# Nanobody substitutions against a lipocalin-like protein

The target is a lipocalin-like domain-containing protein from an unclassified Limnohabitans.

Target sequence: MKPLIKPFGRRPAMLLLSLALTGCNLALSPPDCPPGQLLGADKLLGHWTVQLAGAAQPWALSLSPHPEHQGSLRGELRQGDQRYPVVADLEGREFTMEESHDGQRIAATWLGTAVHGHCGRWVQGERVVTNQAAEGFSMRRAP

Starting nanobody, numbered sequentially along the chain: EVQLVESGGGVVQPGGSLRLSCVASRISISLMAMAWYRQTPGNQRDWLATIRATGKKFYADSVKGRFTVSRDNAKNTVYLQMNSLRPEDTALYYCRDIFLTYWGQGTLVTVSS

The predicted pose of the binder on its target:
């Protein structure tokens, strides 16, 4: 019976691991990612890899400050060799982006959420082509 | 060819209100996101407000709380409701698409003290 207590003695290490997953792992979260913090649009600046549910290859997204609209972003969505202008915003965790193919009309609207606990480095939601069914997307920071 | 026509400008006393209209032709505004700008003589155009196709709205700090942008897709029109007007709001007001492709003609607002 006492040798079985030694395997159950390893249960305190497993309990500490479980406590570590609830406390220590959360306590070791990146310093710039407090739980429930609202994110600013500046967290979206730079380059992203975009995966659409129906696409075989990822798309690319580049975002920079909008030259005229304070607090908004402007950028380019790239599908292979095709380049589409976009305007995007992040308010709290709510991501919105409009995509144009002719530089005037909205061809698609992206509605998503910054995934909790990832400091705005992971956004997921739906891309809605005008008058068509929605398609799921996930986007993550590119190097 | 797409055309944007601003209207509703005029002379108003300080503290007064005006509602500007921007009517689009040859395109549905449901396919557009629209912004309002103003310009005083000798200065660059200043961005004031944006309304996205989703209905989401954004404002410059100088007008937040006083101006409201809205849209009526049935009338193919975007509005700028301007409240608590000040002499420094005197300007030529324009509407424009957010992709910076089209300018309207402008409508003059004068706030005379």
């Amino acid at each position: 019976m006492k040798p079985l207590i030694k395997p159950f003695g390893r249960r305190p290490a497993m309990l500490l691991l479980s406590l570590a997953l609830t406390g220590c792992n959360l306590a070791l979260s990146p310093p710039d990612c407090p739980p429930g913090q609202l994110l600013g649009a500046d967290k979206l600046l730079g380059h992203w890899t975009v995966q659409l549910a129906g696409a075989a290859q990822p798309w690319a997204l580049s975002l920079s400050p909008h030259p005229e609209h304070q607090g908004s972003l402007r950028g380019e969505l790239r599908q292979g060799d095709q380049r589409y202008p976009v305007v995007a915003d992040l308010e709290g965790r709510e991501f919105t982006m409009e995509e144009s193919h002719d530089g005037q009309r909205i061809a698609a609207t992206w509605l998503g959420t910054a995934v909790h606990g990832h400091c705005g480095r992971w956004v997921q939601g739906e891309r809605v082509v005008t008058n068509q069914a929605a398609e799921g997307f996930s986007m993550r920071r590119a190097p | 060819e797409v055309q944007l026509v601003e209207s509703g400008g005029g002379v108003v006393q300080p503290g007064g209100s005006l509602r500007l209209s921007c009517v689009a032709s040859r395109i549905s505004i449901s396919l557009m996101a629209m912004a309002w700008y103003r310009q005083t003589p000798g200065n660059q155009r200043d961005w004031l407000a944006t309304i996205r196709a989703t209905g989401k709205k954004f404002y410059a700090d100088s007008v937040k709380g006083r101006f409201t942008v809205s849209r009526d897709n049935a009338k193919n029109t975007v509005y700028l409701q301007m409240n608590s007007l000040r002499p420094e709001d005197t300007a030529l007001y324009y509407c424009r698409d957010i992709f910076l492709t089209y300018w309207g003609q402008g409508t003059l607002v004068t706030v005379s003290s």

The structures and effects on binding described here are computed, so they are presumably fair estimates, but none has been measured.

1. M32E/A33V/R52Y is predicted to diminish binding, and the starting nanobody remains the parent. M32 and A33 in CDR1 only graze the target, whereas R52 in CDR2 forms salt bridges with target D89 and E98. The variant cannot be placed reliably on the target. Losing a positive charge beside these acids is a plausible cause, though the three substitutions are not separated.

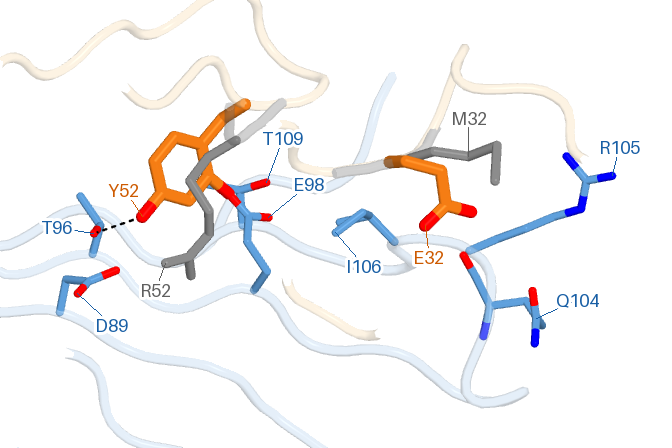
R52Y and M32E near target D89, E98, Q104 and I106, with old side chains in gray, new ones in orange and target residues in blue. Each close-up shows one of several predicted models, with close polar atoms joined by dashes; a bond that most other predictions lack is treated as absent in the text.

2. With L31E, predicted binding diminishes. L31 in CDR1 rests against target T130, and its backbone hydrogen-bonds to the backbone of target I106. The variant has no dependable pose, so its contacts are unknown. Glutamate could make the same backbone bond, which suggests that the trouble is its negative charge, brought up to an already acidic site.

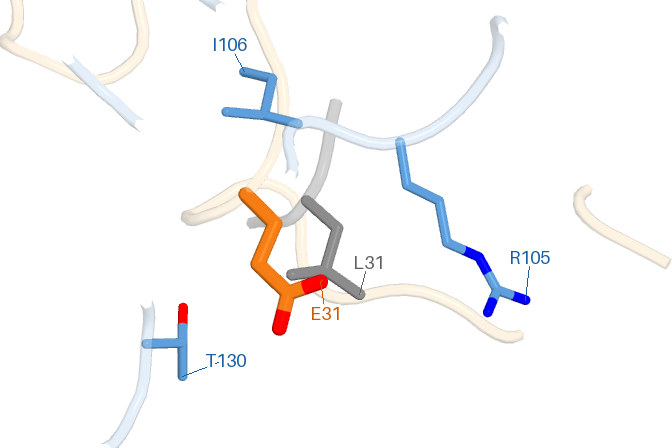
L31E beside target R105, I106 and T130.

3. R52F on its own is predicted to diminish binding. Phenylalanine cannot replace the salt bridges from this CDR2 arginine to target D89 and E98, and no convincing pose emerges. In this parent, the binder appears to depend on R52 to pair with that acidic patch.

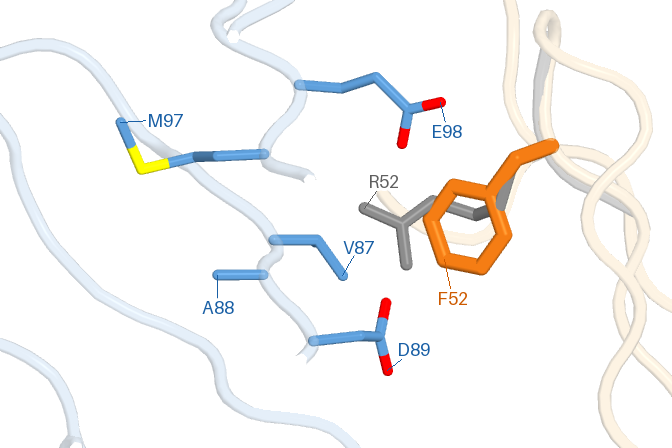
R52F laid onto the parent's pose, near target V87, D89 and E98.

4. For M32W/A35L/L100H, the prediction is diminished binding. In CDR1, M32 brushes target Q104 and I106, and A35 brushes target H69, while L100 in CDR3 has no consistent partner. The variant's placement is uncertain. The larger CDR1 side chains may crowd the interface or the nanobody's own fold, but no single substitution can be blamed.

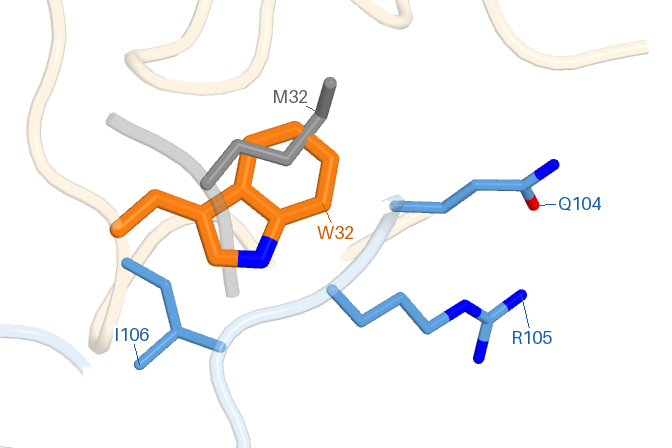
M32W beside target Q104, R105 and I106.

5. F58K is predicted to boost binding, and this design becomes the parent. The CDR2 phenylalanine lies against target D89 without complementing its charge. Lysine forms a salt bridge with that aspartate and hydrogen-bonds to target S72 and the backbone of Q70 and G71, so an amine seems better suited to this polar spot. In CDR3, binder I98 and L100 also gain contacts with target H66.

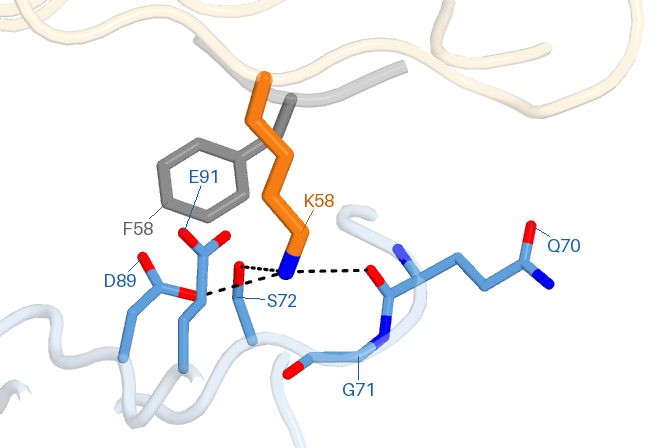
F58K with target Q70, G71, S72, D89 and E91.

6. L100S gives a large predicted boost and is carried forward. The CDR3 leucine sits against target H66 and E68, whereas serine only skims target Q104. CDR1 rearranges too: L31 trades its backbone bond to target I106 for one to T109, and binder M32 settles against target I106. Serine's own contacts do not explain the gain. Removing a bulky hydrophobic group from beside a polar loop may let the binder seat better.

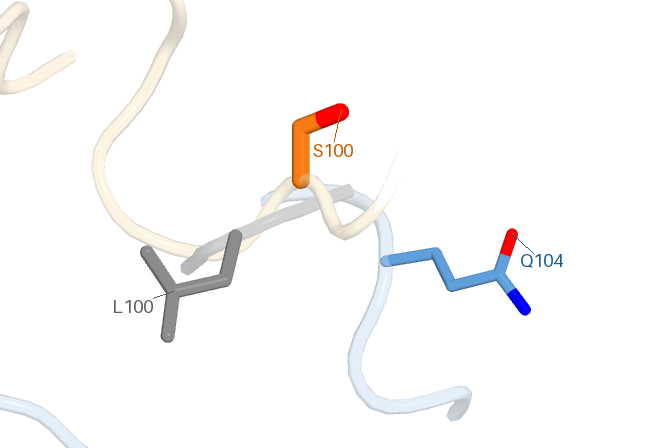
L100S near target Q104, with the old binder laid onto the new pose.

7. F99D is predicted to diminish binding sharply. F99 in CDR3 covers the target strand P85, V86 and V87, and also meets target E98, S100, G103, Q104 and I106. With aspartate there is no trustworthy pose. The likely reason is that a small acid gives up this broad packing while putting a like charge next to target E98.

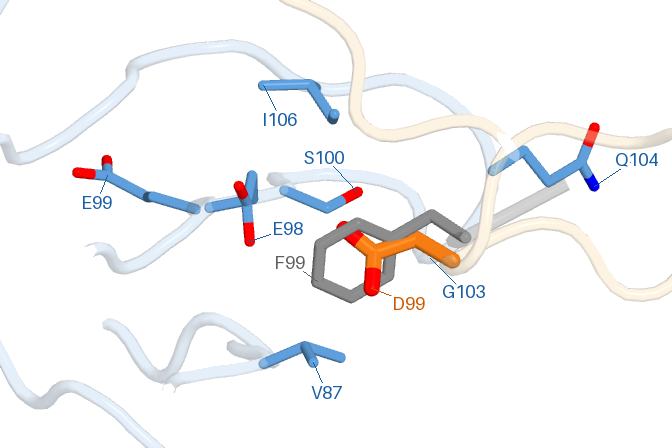
F99D among target V87, E98, S100, G103, Q104 and I106.

8. A53K boosts predicted binding and joins the parent. The CDR2 alanine makes no lasting contact, but lysine lies along target I106 and hydrogen-bonds to T130. Its long hydrocarbon stem and polar tip plausibly suit this mixed surface. Binder L31 also returns to its backbone bond with target I106, and both I27 and L31 now lean on target R105.

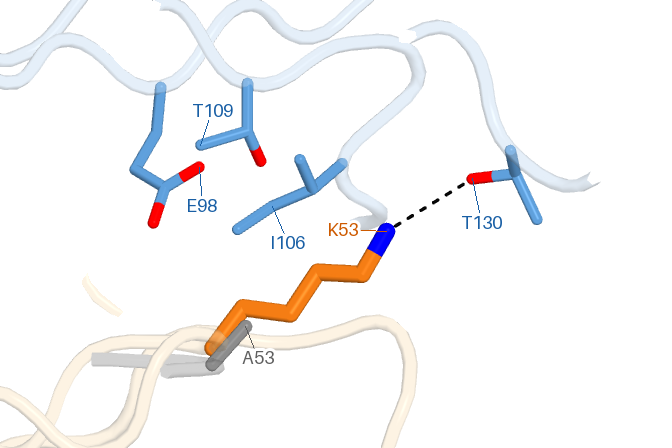
A53K near target E98, I106, T109 and T130, with the old binder laid onto the new pose.

9. With R96W, binding is expected to diminish greatly. R96 in CDR3 forms a salt bridge with E68 in a target loop. Tryptophan still touches that glutamate but cannot balance its charge, and binder K58 loses its hydrogen bond to target S72. New bonds from framework Y37 to the backbone of target E68 and H69 apparently do not compensate.

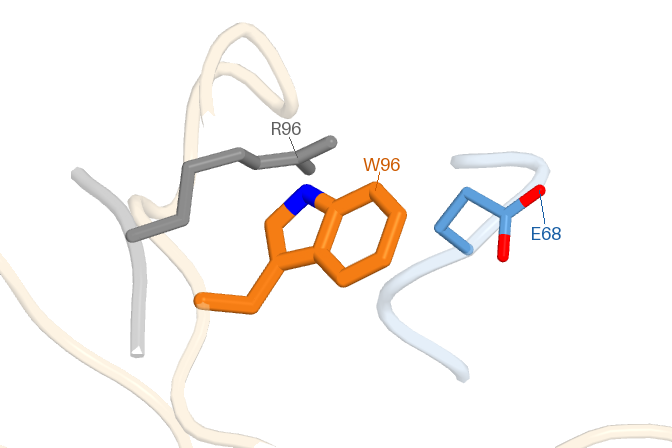
R96W beside target E68.

10. M32F/D97L/F99Y is predicted to diminish binding by a wide margin. In CDR1, F32 adds a contact with target R105. In CDR3, L97 loses the aspartate's hydrogen bond to target Q104, while Y99 hydrogen-bonds to the backbone of target V87 and E98 but no longer packs against P85 or V86. Accommodating the hydroxyl may displace the ring, although the other substitutions could share the cost.

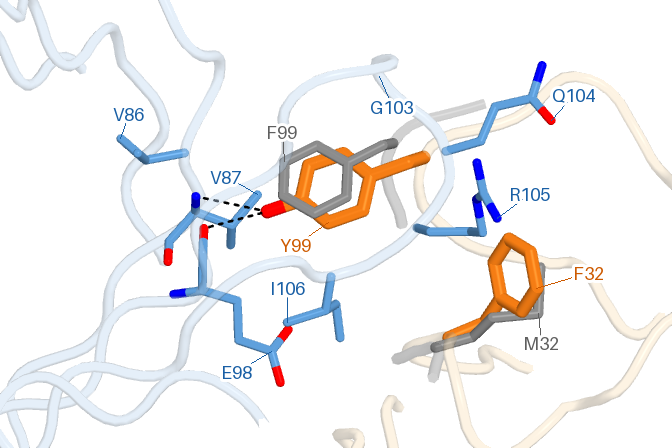
F99Y and M32F with target V86, V87, E98, Q104 and R105.

11. R52F, now made in the current parent, leaves predicted binding about the same and is not kept. The salt bridge to target D89 gives way to ring packing against target E98. The same substitution is harmful in design 3. Binder K58 has since supplied another partner for D89, which, along with the other retained substitutions, may make the arginine dispensable.

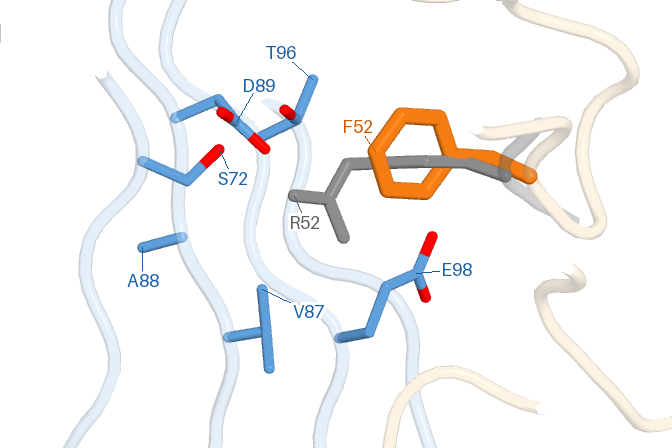
R52F near target S72, V87, D89, T96 and E98.

12. Predicted binding diminishes with R96Q. The shorter, neutral glutamine loses the salt bridge to target E68 and finds no regular partner. Framework R45 pairs with that glutamate instead, but binder Y37 lets go of target H69, and binder K56 loses its bridge to target E91. Polarity alone seems insufficient at position 96.

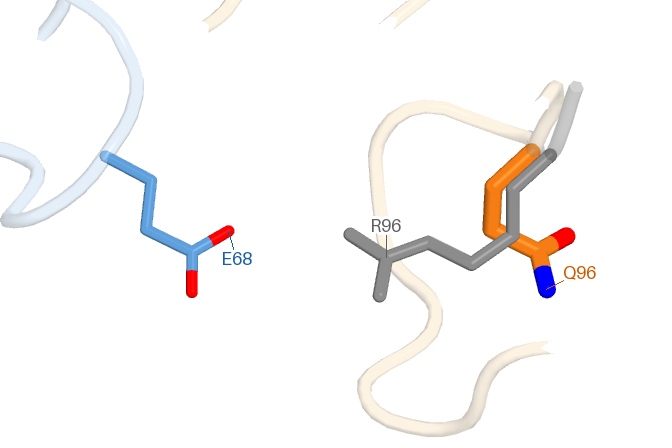
R96Q beside target E68.

13. K53R/D97G/S100D makes little difference to predicted binding, so the parent stays. In CDR2, R53 keeps the packing against target I106 and moves its hydrogen bond from target T130 to T109. In CDR3, G97 loses the bond to target Q104, while D100 forms one. The swap may be compensatory, but the individual effects are unresolved.

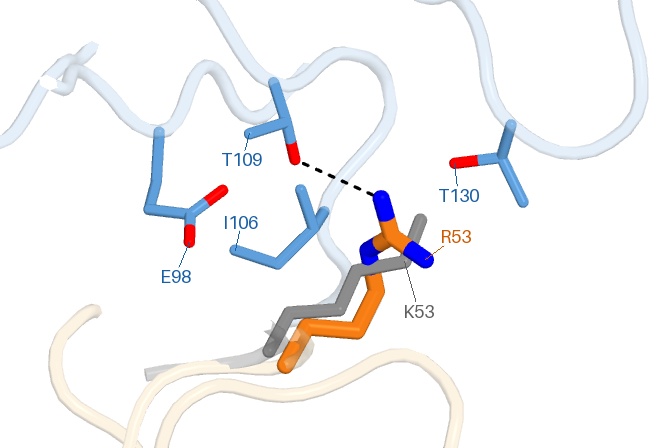
K53R with target E98, I106, T109 and T130.

14. R96Y is predicted to diminish binding. Tyrosine both touches and hydrogen-bonds to target E68, yet this appears to be a poor replacement for a salt bridge. Contacts also change in CDR2, where R52 loses its bridge to target D89 and K53 its bond to target T130. Taken with tryptophan and glutamine, the result points to arginine's charge as the useful feature.

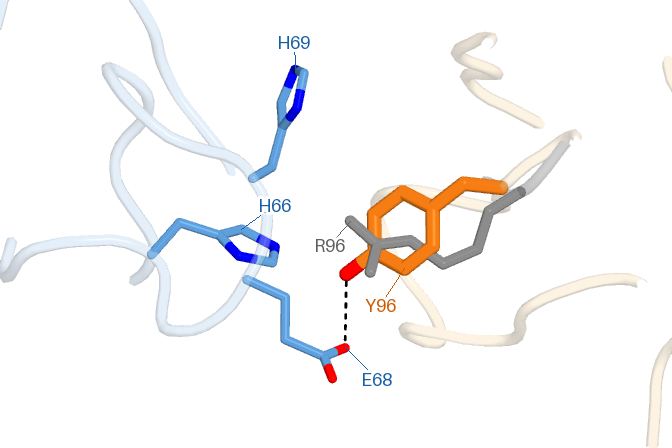
R96Y near target H66, E68 and H69, with the old binder laid onto the new pose.

15. M32L/R52G/T54I is predicted to boost binding, and all three substitutions pass into the parent. L32 in CDR1 lies against target Q104, as methionine does. In CDR2, G52 gives up the bridge to target D89, while I54 turns threonine's glancing contacts into packing against target T109 and L111. Binder A33 also closes onto target E98 and I106. Added hydrophobic contact and the room left by arginine may both help, but neither is tested alone.

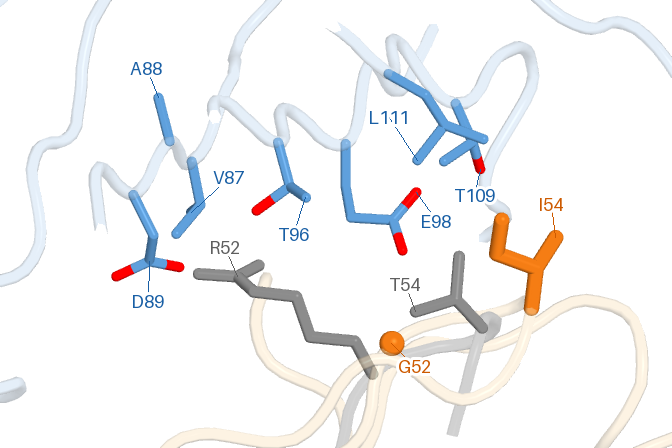
R52G and T54I with target D89, E98, T109 and L111.

16. After K57H, predicted binding is essentially unchanged, and lysine is retained. Either side chain at this CDR2 position makes only marginal contact with target E91, which probably explains the tolerance. Nearby, binder I54 shifts from target L111 to V128 with no evident net effect.

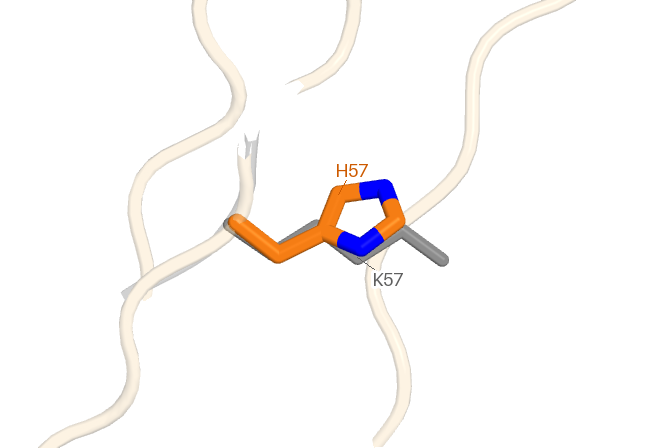
K57H, with no target residue close enough to be drawn.

17. L31N is predicted to be roughly neutral and is not adopted. Asparagine preserves both the contact with target R105 and the backbone bond to target I106. In this parent, the CDR1 position does not seem to need a hydrophobic side chain. That fits a charge penalty for glutamate in design 2, although the parents differ.

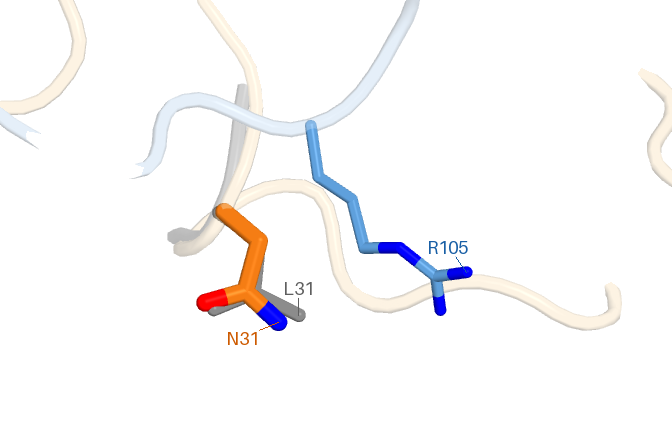
L31N beside target R105.

18. T50V/R96L/S100G strongly diminishes predicted binding and is dropped. Position 50 in CDR2 grazes target H69 either way, and G100 in CDR3 loses only a faint contact with target G103. L96 forfeits the salt bridge to target E68, which framework R45 takes up, while binder L32 and D97 come away from target Q104. The other results at position 96 make R96L the leading suspect, though it is not isolated here.

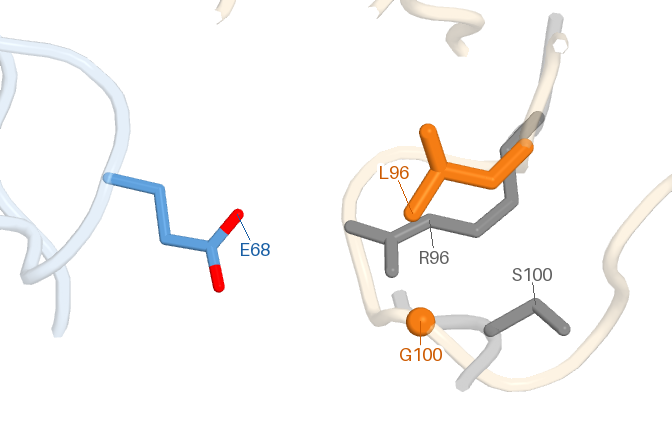
R96L and S100G, with target E68.

Design 15 is the best overall, carrying M32L/R52G/A53K/T54I/F58K/L100S. Its interface is modelled with confidence, and it is predicted to bind far better than the starting nanobody.

Final sequence: EVQLVESGGGVVQPGGSLRLSCVASRISISLLAMAWYRQTPGNQRDWLATIGKIGKKKYADSVKGRFTVSRDNAKNTVYLQMNSLRPEDTALYYCRDIFSTYWGQGTLVTVSS

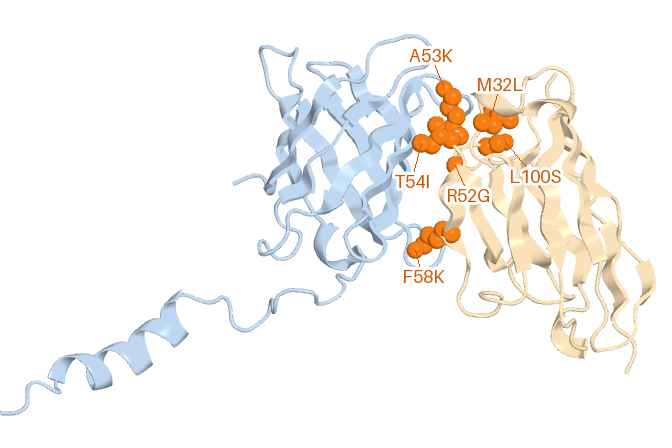
The whole final complex, with the target in pale blue, the binder in pale orange and side chains that differ from the start as orange spheres.

The predictions favor a binder that meets this target's acidic residues with positive charge: arginine at 96 for target E68, lysine at 58 for target D89 and E91, and lysine at 56 for target E94. The first two are supported by single substitutions, the last only by modelled contacts.

They also favor close packing alongside those charges. Phenylalanine at 99 spans the target surface around V87, lysine at 53 reaches target I106 and T130, and isoleucine at 54, introduced together with L32 and G52, covers target T109 and L111. Binder Y37, W47 and I98 surround target H69 but are never varied. Position 31 bonds through its backbone and accepts leucine or asparagine, while position 100 does much better with a small, polar serine than with leucine.

The changes to avoid, on these predictions, are an acid at binder position 31 or 99, a neutral replacement for R96, and removal of R52 while it is the only positive partner for target D89. Bulky aromatics at 32 and tyrosine at 99 also deserve caution, though they appear only alongside other substitutions.